Designing an antibody against ribosomal protein bS6m

The site on small ribosomal subunit protein bS6m from Propithecus coquereli poses a problem of mixed chemistry. Across a helix and neighbouring strands, nonpolar side chains lie among charges of both signs, so a binder must cover the former without leaving the latter buried and unpaired.

Target sequence: MPRYELALILKAMQRPETAAALKRTIEALMDRGAVVRALENLGERALPYKMSVHSQRHSRGGYFLVDFYAPTTAVESMMEHLSRDIDVIRPNIIKHPLTQEVKECEGIVPVPLEEKLYSTKKKKK

Starting antibody Fv: VH: QVQLQQSGTELKKPGASVKISCKATGYPFNSGLIEWIKQRPGHGLEWIGEIDQIFGDTNYNENFKGKATFTANTSSNTVYMQLSSLTSEDSAVYYCARENFFIGFEYWGQGTLVTVSA VL: DIVMTQSQKFMSTSVGDRVSVTCKASQNIDEFLAWYQEKPGQSPKTLIYSADTRYSGVPDRFTGSASGTDFTLTITNVQSEDLAEYFCQQYYSSPYTFGGGTKLEIK

Predicted complex (target, then binder):
């Protein structure tokens, strides 16, 4: 099974609500055949730009990373699940750096954390 | 294996400052919140605050604002706590700890003894 | 701020006994309560998180429980290596706060 990272920005919420959102996210991964290796809490911080999702405008978010193995068929389904979760500001699933294709003359180049979290190539501000 | 390695014992005079380091190794991510805790005999444990290693955002216990300052060097996976204007009340063992959202303070450093005496 | 109270500062027991360390929160903290063990000359280590869940590698003689804002760490079949100070800590909201600690002595 390929290895992935989920970069997850949740609504700024109190700890019980954040815990509930994380638990259902991990359960949804495991329901799709994933094996979760690690969860990393990156803390609550200001977003680099205001994000509007689920009819709410957000200026802050709770940031998390999830390291997991999953079937390639699970990734699209998981992204759809996360897109419907009202507590999720931004989900992004990428291949883990150690499973990325080795490019000639560069070796394995890890994706910067900012790209994992925000993943847009265009800036409109 | 995850380890938090702190800098060694410090002996300081009143009015000086001190900078304590905490280096994380063996963790699958080069990120996460690092907590700082003070332990004095008879006063138990006090949470000083936290720093995010990547973005440098800080959250201080109100009782330590102006006393403690956190910084980070993400290239070396190291965070620092500086204590200013030292007094005898700052004599303590200081711990760094790694927070996991569900587990609390999952991993602890070995502690750094700071002694302030004239 | 949330006050965590450990009413017993010292406890004395014998190998094989059962002992309970108590901790009371000044307000509701849900399950966000951890227990730490600090052995002499060592840094704290996690025993229990989420009020009742044993951390990896912790013997099953250590049990956490909760009733409202009252939390209990129970040690059954006490062993000589259980000589330590035990702290509760809430991680419900900042500032995170600790109980005053309970030193367990083993005769």
């Amino acid at each position: 099974m390929p290895r992935y990272e989920l970069a997850l920005i949740l609504k700024a919420m109190q700890r019980p609500e954040t815990a509930a959102a994380l638990k259902r996210t991990i359960e949804a991964l495991m329901d799709r055949g994933a094996v979760v290796r690690a969860l990393e809490n990156l803390g609550e911080r200001a977003l680099p730009y205001k994000m509007s999702v689920h009819s709410q405008r957000h200026s802050r978010g709770g940031y998390f990373l999830v390291d997991f193995y999953a079937p390639t068929t699970a990734v699209e389904s998981m992204m759809e699940h996360l897109s419907r979760d009202i507590d999720v500001i931004r989900p992004n699933i990428i291949k883990h750096p150690l499973t990325q294709e080795v490019k000639e003359c560069e070796g394995i180049v890890p994706v910067p954390l900012e790209e994992k979290l925000y993943s847009t190539k265009k800036k409109k501000k | 294996q995850v380890q938090l390695q702190q800098s060694g014992t410090e002996l300081k005079k009143p009015g000086a400052s001190v900078k304590i380091s905490c280096k994380a190794t063996g963790y699958p991510f080069n990120s996460g919140l690092i907590e700082w805790i003070k332990q004095r005999p008879g006063h138990g444990l006090e949470w000083i605050g936290e720093i995010d290693q990547i973005f440098g955002d800080t959250n201080y216990n109100e009782n330590f604002k102006g006393k403690a300052t956190f910084t980070a060097n993400t290239s070396s996976n190291t965070v620092y706590m500086q204590l200013s204007s030292l007094t005898s009340e700052d004599s303590a063992v200081y711990y760094c700890a790694r927070e996991n959202f569900f587990i609390g303070f999952e991993y602890w450093g070995q502690g750094t003894l700071v002694t302030v005496s004239a | 701020d949330i006050v965590m109270t450990q009413s017993q500062k010292f406890m004395s027991t014998s190998v094989g006994d059962r002992v309970s360390v108590t901790c009371k929160a000044s307000q509701n903290i849900d399950e966000f309560l951890a227990w730490y063990q600090e052995k002499p000359g060592q840094s704290p280590k996690t025993l229990i998180y989420s009020a009742d869940t044993r951390y990896s590698g912790v013997p099953d003689r250590f049990t956490g429980s909760a009733s409202g804002t009252d939390f209990t760490l129970t040690i059954t079949n006490v062993q000589s290596e259980d000589l330590a100070e035990y702290f509760c800590q809430q991680y419900y909201s900042s500032p995170y706060t600790f109980g005053g600690g309970t030193k367990l002595e083993i005769k």

All structures and binding effects here are computed estimates that await experimental testing. Numbering runs sequentially along each chain. Each mutant is compared with the parent sequence, the best design so far, and its substitutions carry forward only if it becomes the new parent.

1. Does heavy-chain N30K/I54K with light-chain D30Y give the target a stronger partner? Prediction: yes, a stronger one. Light-chain Tyr30 in CDR-L1 rests against target Pro16, which aspartate only grazed, and light-chain Tyr92 gains contact with target Arg15. Heavy-chain Lys54 keeps isoleucine's contact with target Leu113, while Lys30 makes no lasting contact. A ring suits proline's nonpolar surface, though its contribution is not isolated. This mutant becomes the parent sequence.

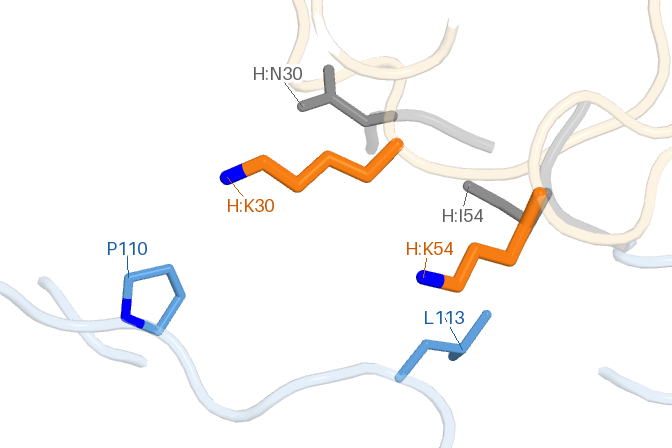
Heavy-chain I54K/N30K with target Pro110 and Leu113, showing old side chains in gray, new ones in orange and target residues in blue. Here and below, any dashes link polar atoms that lie close in one sampled model; some don't hold up in repeat predictions, and the text doesn't count them.

2. Does heavy-chain F101L/F102M compromise binding? Prediction: yes, severely. In the parent's CDR-H3, Phe101 lies against target Arg15, Thr18, Ala19, Leu22, Asn41 and Phe64, and Phe102 against Ala19, Leu22, Lys23 and Leu39. The mutant cannot be placed reliably, suggesting that smaller hydrophobic side chains cannot replace both rings.

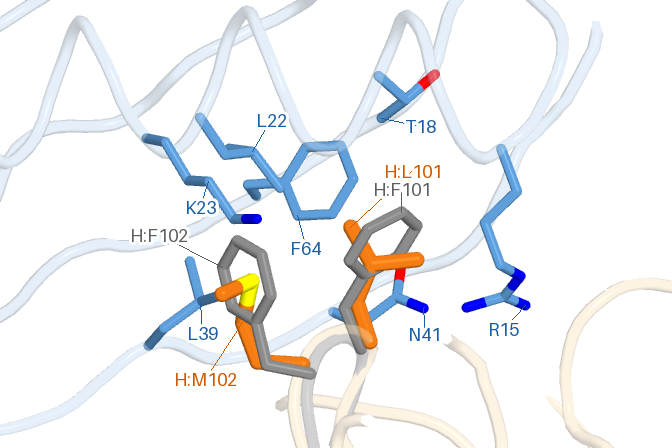
Heavy-chain F101L/F102M overlaid on the parent's pose, with target Arg15, Leu22, Leu39 and Phe64.

3. Consider heavy-chain E99R. Does it raise, lower or preserve binding? Prediction: it lowers it sharply. Glu99 in CDR-H3 hydrogen-bonds to target Asn41, and with arginine no dependable pose emerges. The longer, positive side chain probably loses that bond and is repelled by nearby target Arg15.

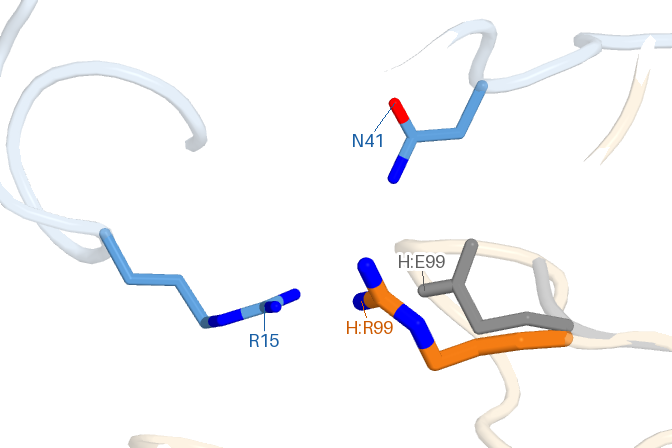
Heavy-chain E99R overlaid on the parent's pose, with target Arg15 and Asn41.

4. Can heavy-chain F55D/N100D/F102S be ordered without fear of losing binding? Prediction: no, binding likely drops steeply. In the parent, Phe55 in CDR-H2 touches target Arg45 and Leu113, Asn100 hydrogen-bonds to the backbone of target Leu39, and Phe102 covers target Leu22. The mutant's position is uncertain, plausibly because small polar groups replace two large nonpolar ones.

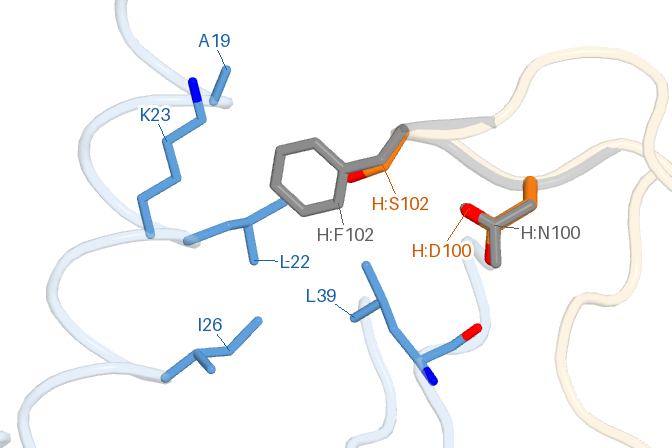
Heavy-chain F102S/N100D overlaid on the parent's pose, with target Ala19, Leu22, Lys23 and Leu39.

5. Would heavy-chain D57L with light-chain T53K lose grip on the target? Prediction: no, its grip would tighten. Position 57 in CDR-H2 trades a salt bridge with target Arg45 for packing against it, while heavy-chain Phe55 loses that contact. Light-chain position 53 has no stable contact either way. An exposed salt bridge may be worth little, and leucine can cover arginine's hydrocarbon stem. Both substitutions enter the parent sequence.

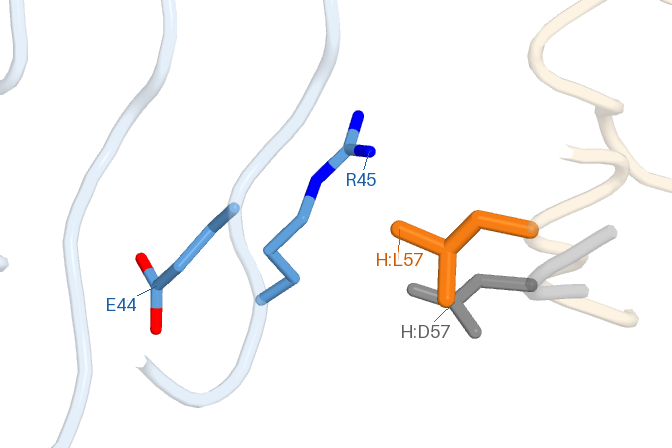
Heavy-chain D57L with target Glu44 and Arg45.

6. Does heavy-chain K30N/K54I/L57D make a stronger partner than the parent? Prediction: no, a weaker one. These reversions restore the Asp57 salt bridge to target Arg45 and the packing of Ile54 on target Leu113, yet binding is modelled to suffer. The contacts do not explain this, but at least one of heavy-chain Lys30, Lys54 and Leu57 appears useful.

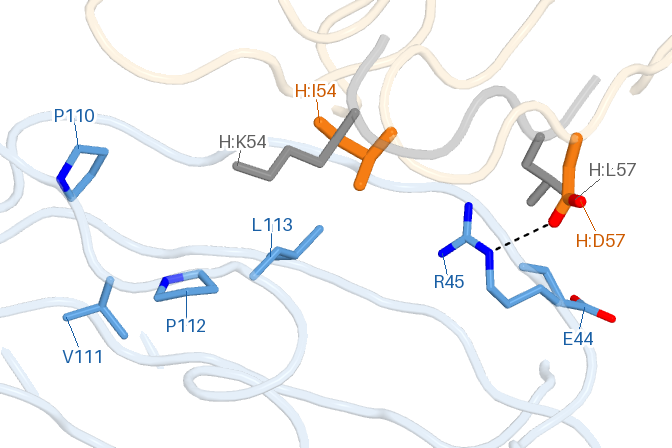
Heavy-chain K54I/L57D with target Glu44, Arg45, Pro110 and Leu113.

7. Is binding compromised by heavy-chain Y27L/F101I? Prediction: yes, badly. Ile101 keeps the backbone hydrogen bond to target Arg15 but stops packing against Arg15, Ala19 and Asn41, and the antibody shifts. Tyr27 in CDR-H1 only brushed target Glu40, so the missing ring at 101 is the likelier cause.

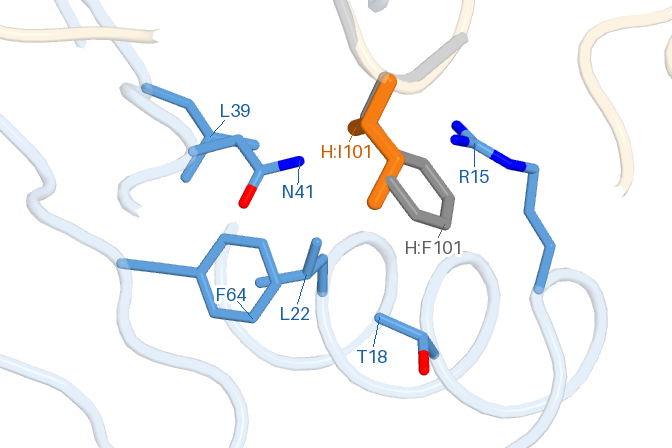
Heavy-chain F101I, with the parent overlaid on the mutant's pose, beside target Arg15, Thr18, Leu22 and Phe64.

8. Does heavy-chain L33G/R98W/F101T raise, lower or preserve binding? Prediction: it lowers it greatly. The mutant removes the side chain of Leu33 from target Asn41, the charge that Arg98 pairs with target Glu40, and the Phe101 ring. No credible pose is found, and any of these losses could be responsible.

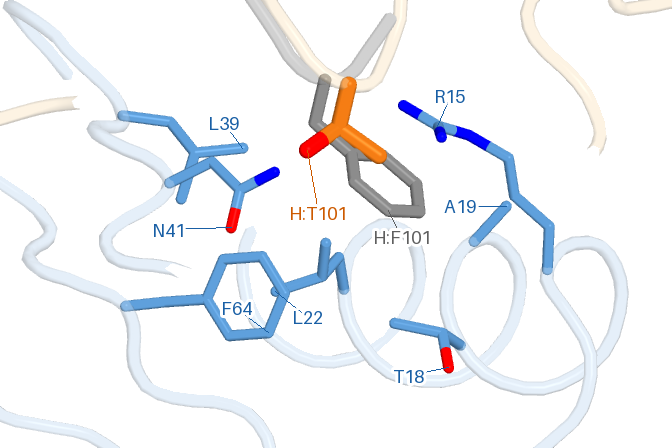
Heavy-chain F101T overlaid on the parent's pose, with target Arg15, Leu22, Asn41 and Phe64.

9. Is heavy-chain S31K/L33I safe to order without losing binding? Prediction: no, binding likely drops. In CDR-H1, Ser31 hydrogen-bonds to target Glu40, whereas Lys31 forms a salt bridge with target Glu5; Ile33 still touches target Asn41. The pose moves, breaking the links from heavy-chain Arg98 to target Glu40 and from light-chain Tyr96 to target Arg15. The new charge pair seems not to repay those losses.

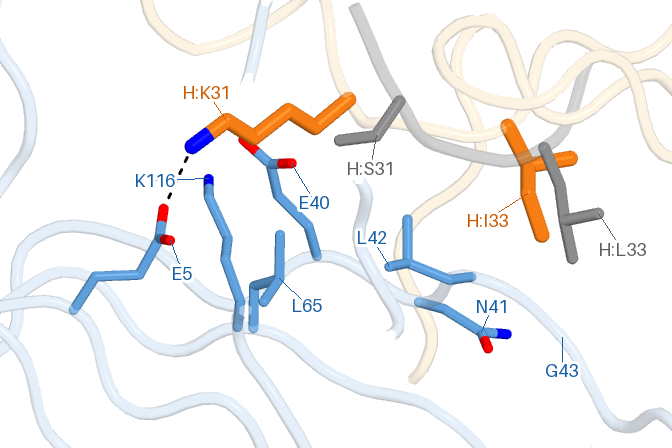
Heavy-chain S31K/L33I with target Glu5, Glu40, Asn41 and Leu65.

10. Would heavy-chain D52K with light-chain F32W loosen the grip? Prediction: yes, considerably. Lys52 in CDR-H2 gives up aspartate's salt bridge with target Arg45 and touches target Leu42, while Trp32 in CDR-L1 keeps target Arg15 and Ala19 but loses Pro16. The antibody shifts, and heavy-chain Glu99 loses a salt bridge to Arg15. A positive charge near Arg45, an oversized ring, or both may be responsible.

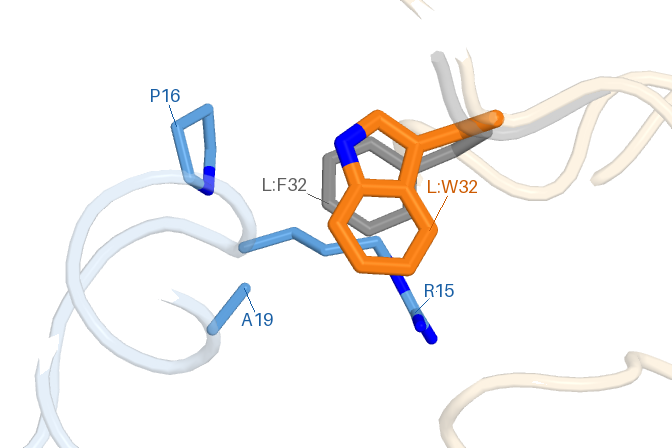
Light-chain F32W with target Arg15, Pro16 and Ala19.

11. Does heavy-chain F102L with light-chain F32I offer the target a stronger partner? Prediction: no, a far weaker one. The parent's two rings both meet the target helix at Ala19, with Phe102 extending to Lys23 and Phe32 to Arg15. Branched side chains probably cover this stretch poorly, and the mutant has no reliable placement.

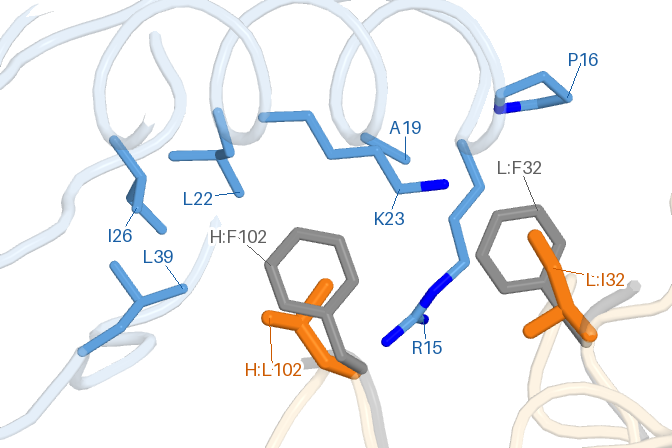
Heavy-chain F102L and light-chain F32I overlaid on the parent's pose, with target Arg15, Pro16, Ala19 and Leu22.

12. Does heavy-chain R98K/N100H/F102I compromise binding? Prediction: yes, heavily. Lys98 keeps the salt bridge to target Glu40, and His100, like asparagine, only skims target Leu39. Ile102, however, loses target Leu22 and Leu39 and scarcely reaches Ala19 and Lys23, which is probably the main cost. Heavy-chain Lys54 also comes near the like charge of target Lys116.

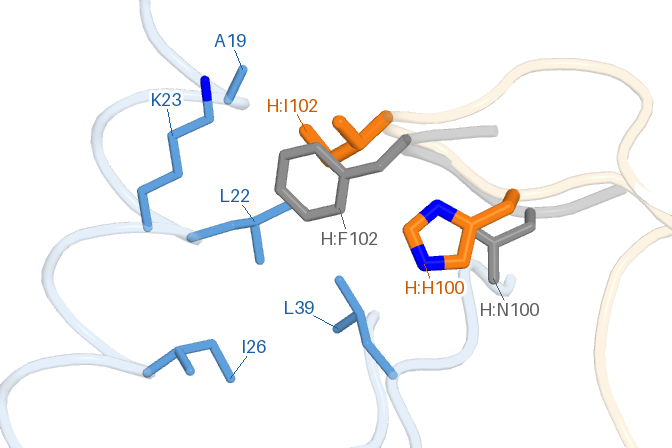
Heavy-chain F102I/N100H with target Ala19, Leu22, Lys23 and Leu39.

13. Consider heavy-chain D52S. Does binding rise, fall or hold? Prediction: it rises. The salt bridge to target Arg45 gives way to a hydrogen bond with the backbone of target Leu42. As the pose adjusts, heavy-chain Leu33 gains target Gly43, and heavy-chain Phe55 gains target Arg45 and Tyr63. A small, neutral hydroxyl apparently lets CDR-H2 settle against the strand better than a charged group does. This mutant becomes the parent sequence.

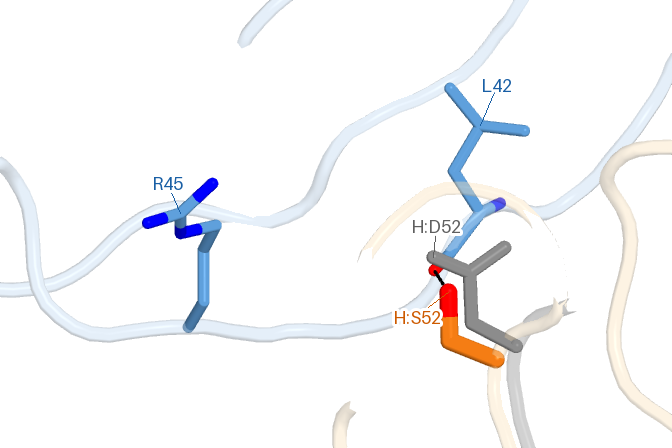
Heavy-chain D52S with target Leu42 and Arg45.

14. Can heavy-chain P28N/F102M be ordered without risk to binding? Prediction: no, a large drop is likely. Asn28 in CDR-H1 adds a hydrogen bond to target Arg3, but Met102 retains only target Ala19 and Leu22, losing Lys23 and Leu39. A flexible chain seems a poor substitute for the ring, though removing proline may also matter.

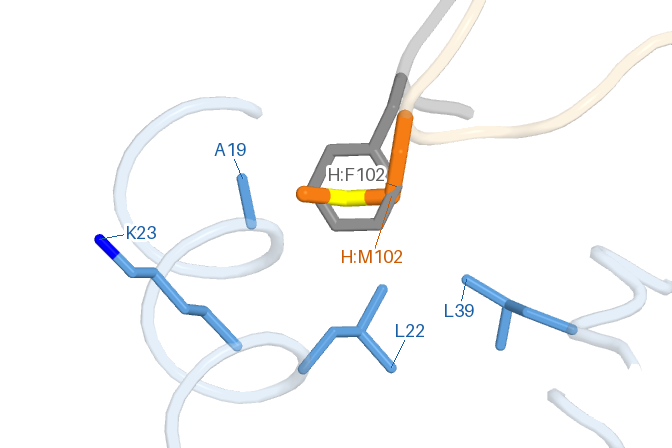
Heavy-chain F102M with target Ala19, Leu22, Lys23 and Leu39.

15. If heavy-chain F29Y were made, would it lose grip? Prediction: no, its grip stays about the same. Phe29 in CDR-H1 hardly reaches target Glu40, and Tyr29 makes no consistent contact, so the added hydroxyl probably has little to gain or disturb. The parent sequence stands.

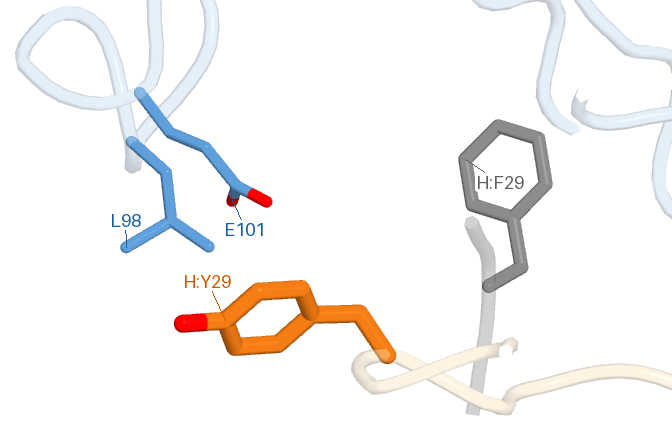
Heavy-chain F29Y, with the parent overlaid on the mutant's pose, beside target Leu98 and Glu101.

16. Does heavy-chain F29L/L33G/F55M give the target a stronger partner? Prediction: no, a weaker one. Met55 keeps phenylalanine's contacts and adds target Leu113, and Leu29 forfeits only a marginal one, but Gly33 loses target Asn41 and Gly43. The pose shifts, breaking the hydrogen bonds from heavy-chain Ser52 to target Leu42 and from light-chain Tyr96 to target Arg15. Leu33 may help hold the antibody in register.

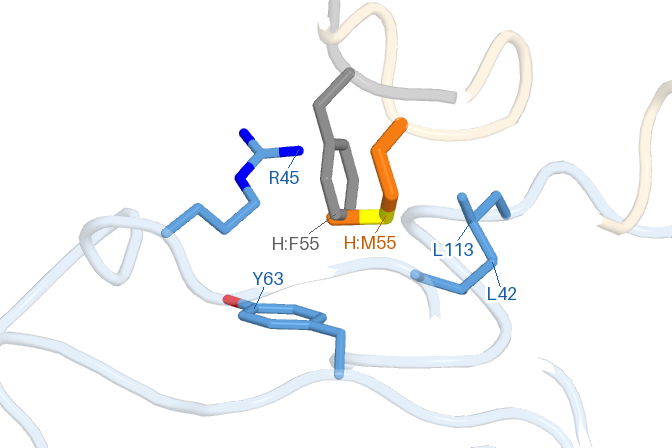
Heavy-chain F55M with target Leu42, Arg45, Tyr63 and Leu113.

The best design is mutant 13, carrying heavy-chain N30K/D52S/I54K/D57L and light-chain D30Y/T53K. Its modelled interface is confident, and it is predicted to bind far better than the starting antibody.

Final sequence: VH: QVQLQQSGTELKKPGASVKISCKATGYPFKSGLIEWIKQRPGHGLEWIGEISQKFGLTNYNENFKGKATFTANTSSNTVYMQLSSLTSEDSAVYYCARENFFIGFEYWGQGTLVTVSA VL: DIVMTQSQKFMSTSVGDRVSVTCKASQNIYEFLAWYQEKPGQSPKTLIYSADKRYSGVPDRFTGSASGTDFTLTITNVQSEDLAEYFCQQYYSSPYTFGGGTKLEIK

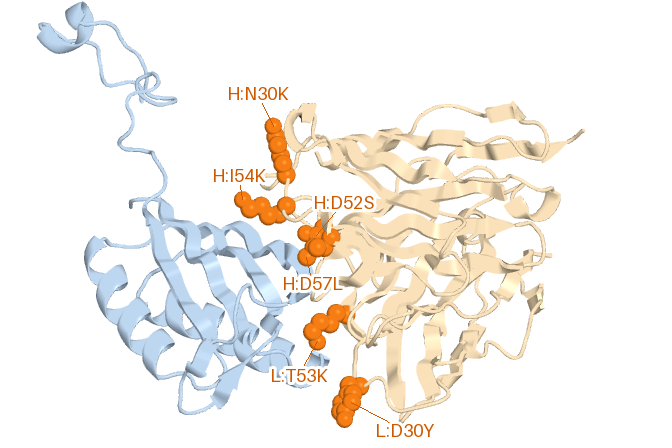
The whole final complex, with the target in pale blue, the antibody in pale orange and side chains that differ from the start as orange spheres.

The predictions favor phenylalanine at heavy-chain 101 and 102, covering the target surface around Ala19, Leu22, Leu39 and Phe64. Every mutant replacing either ring fares far worse, although each carries other substitutions too. They favor heavy-chain Glu99 beside target Arg15 and Asn41, and a positive partner for target Glu40 at heavy-chain 98. Light-chain aromatics at 30, 32, 92 and 96 surround target Arg15 and Pro16.

Along target Leu42 to Arg45, the predictions favor a small hydrogen-bonding serine at heavy-chain 52, with nonpolar packing from 33, 55 and 57, over two aspartates paired with Arg45. They argue against shrinking the central rings, reversing the charge at heavy-chain 99, or gaining a peripheral salt bridge at the expense of established contacts.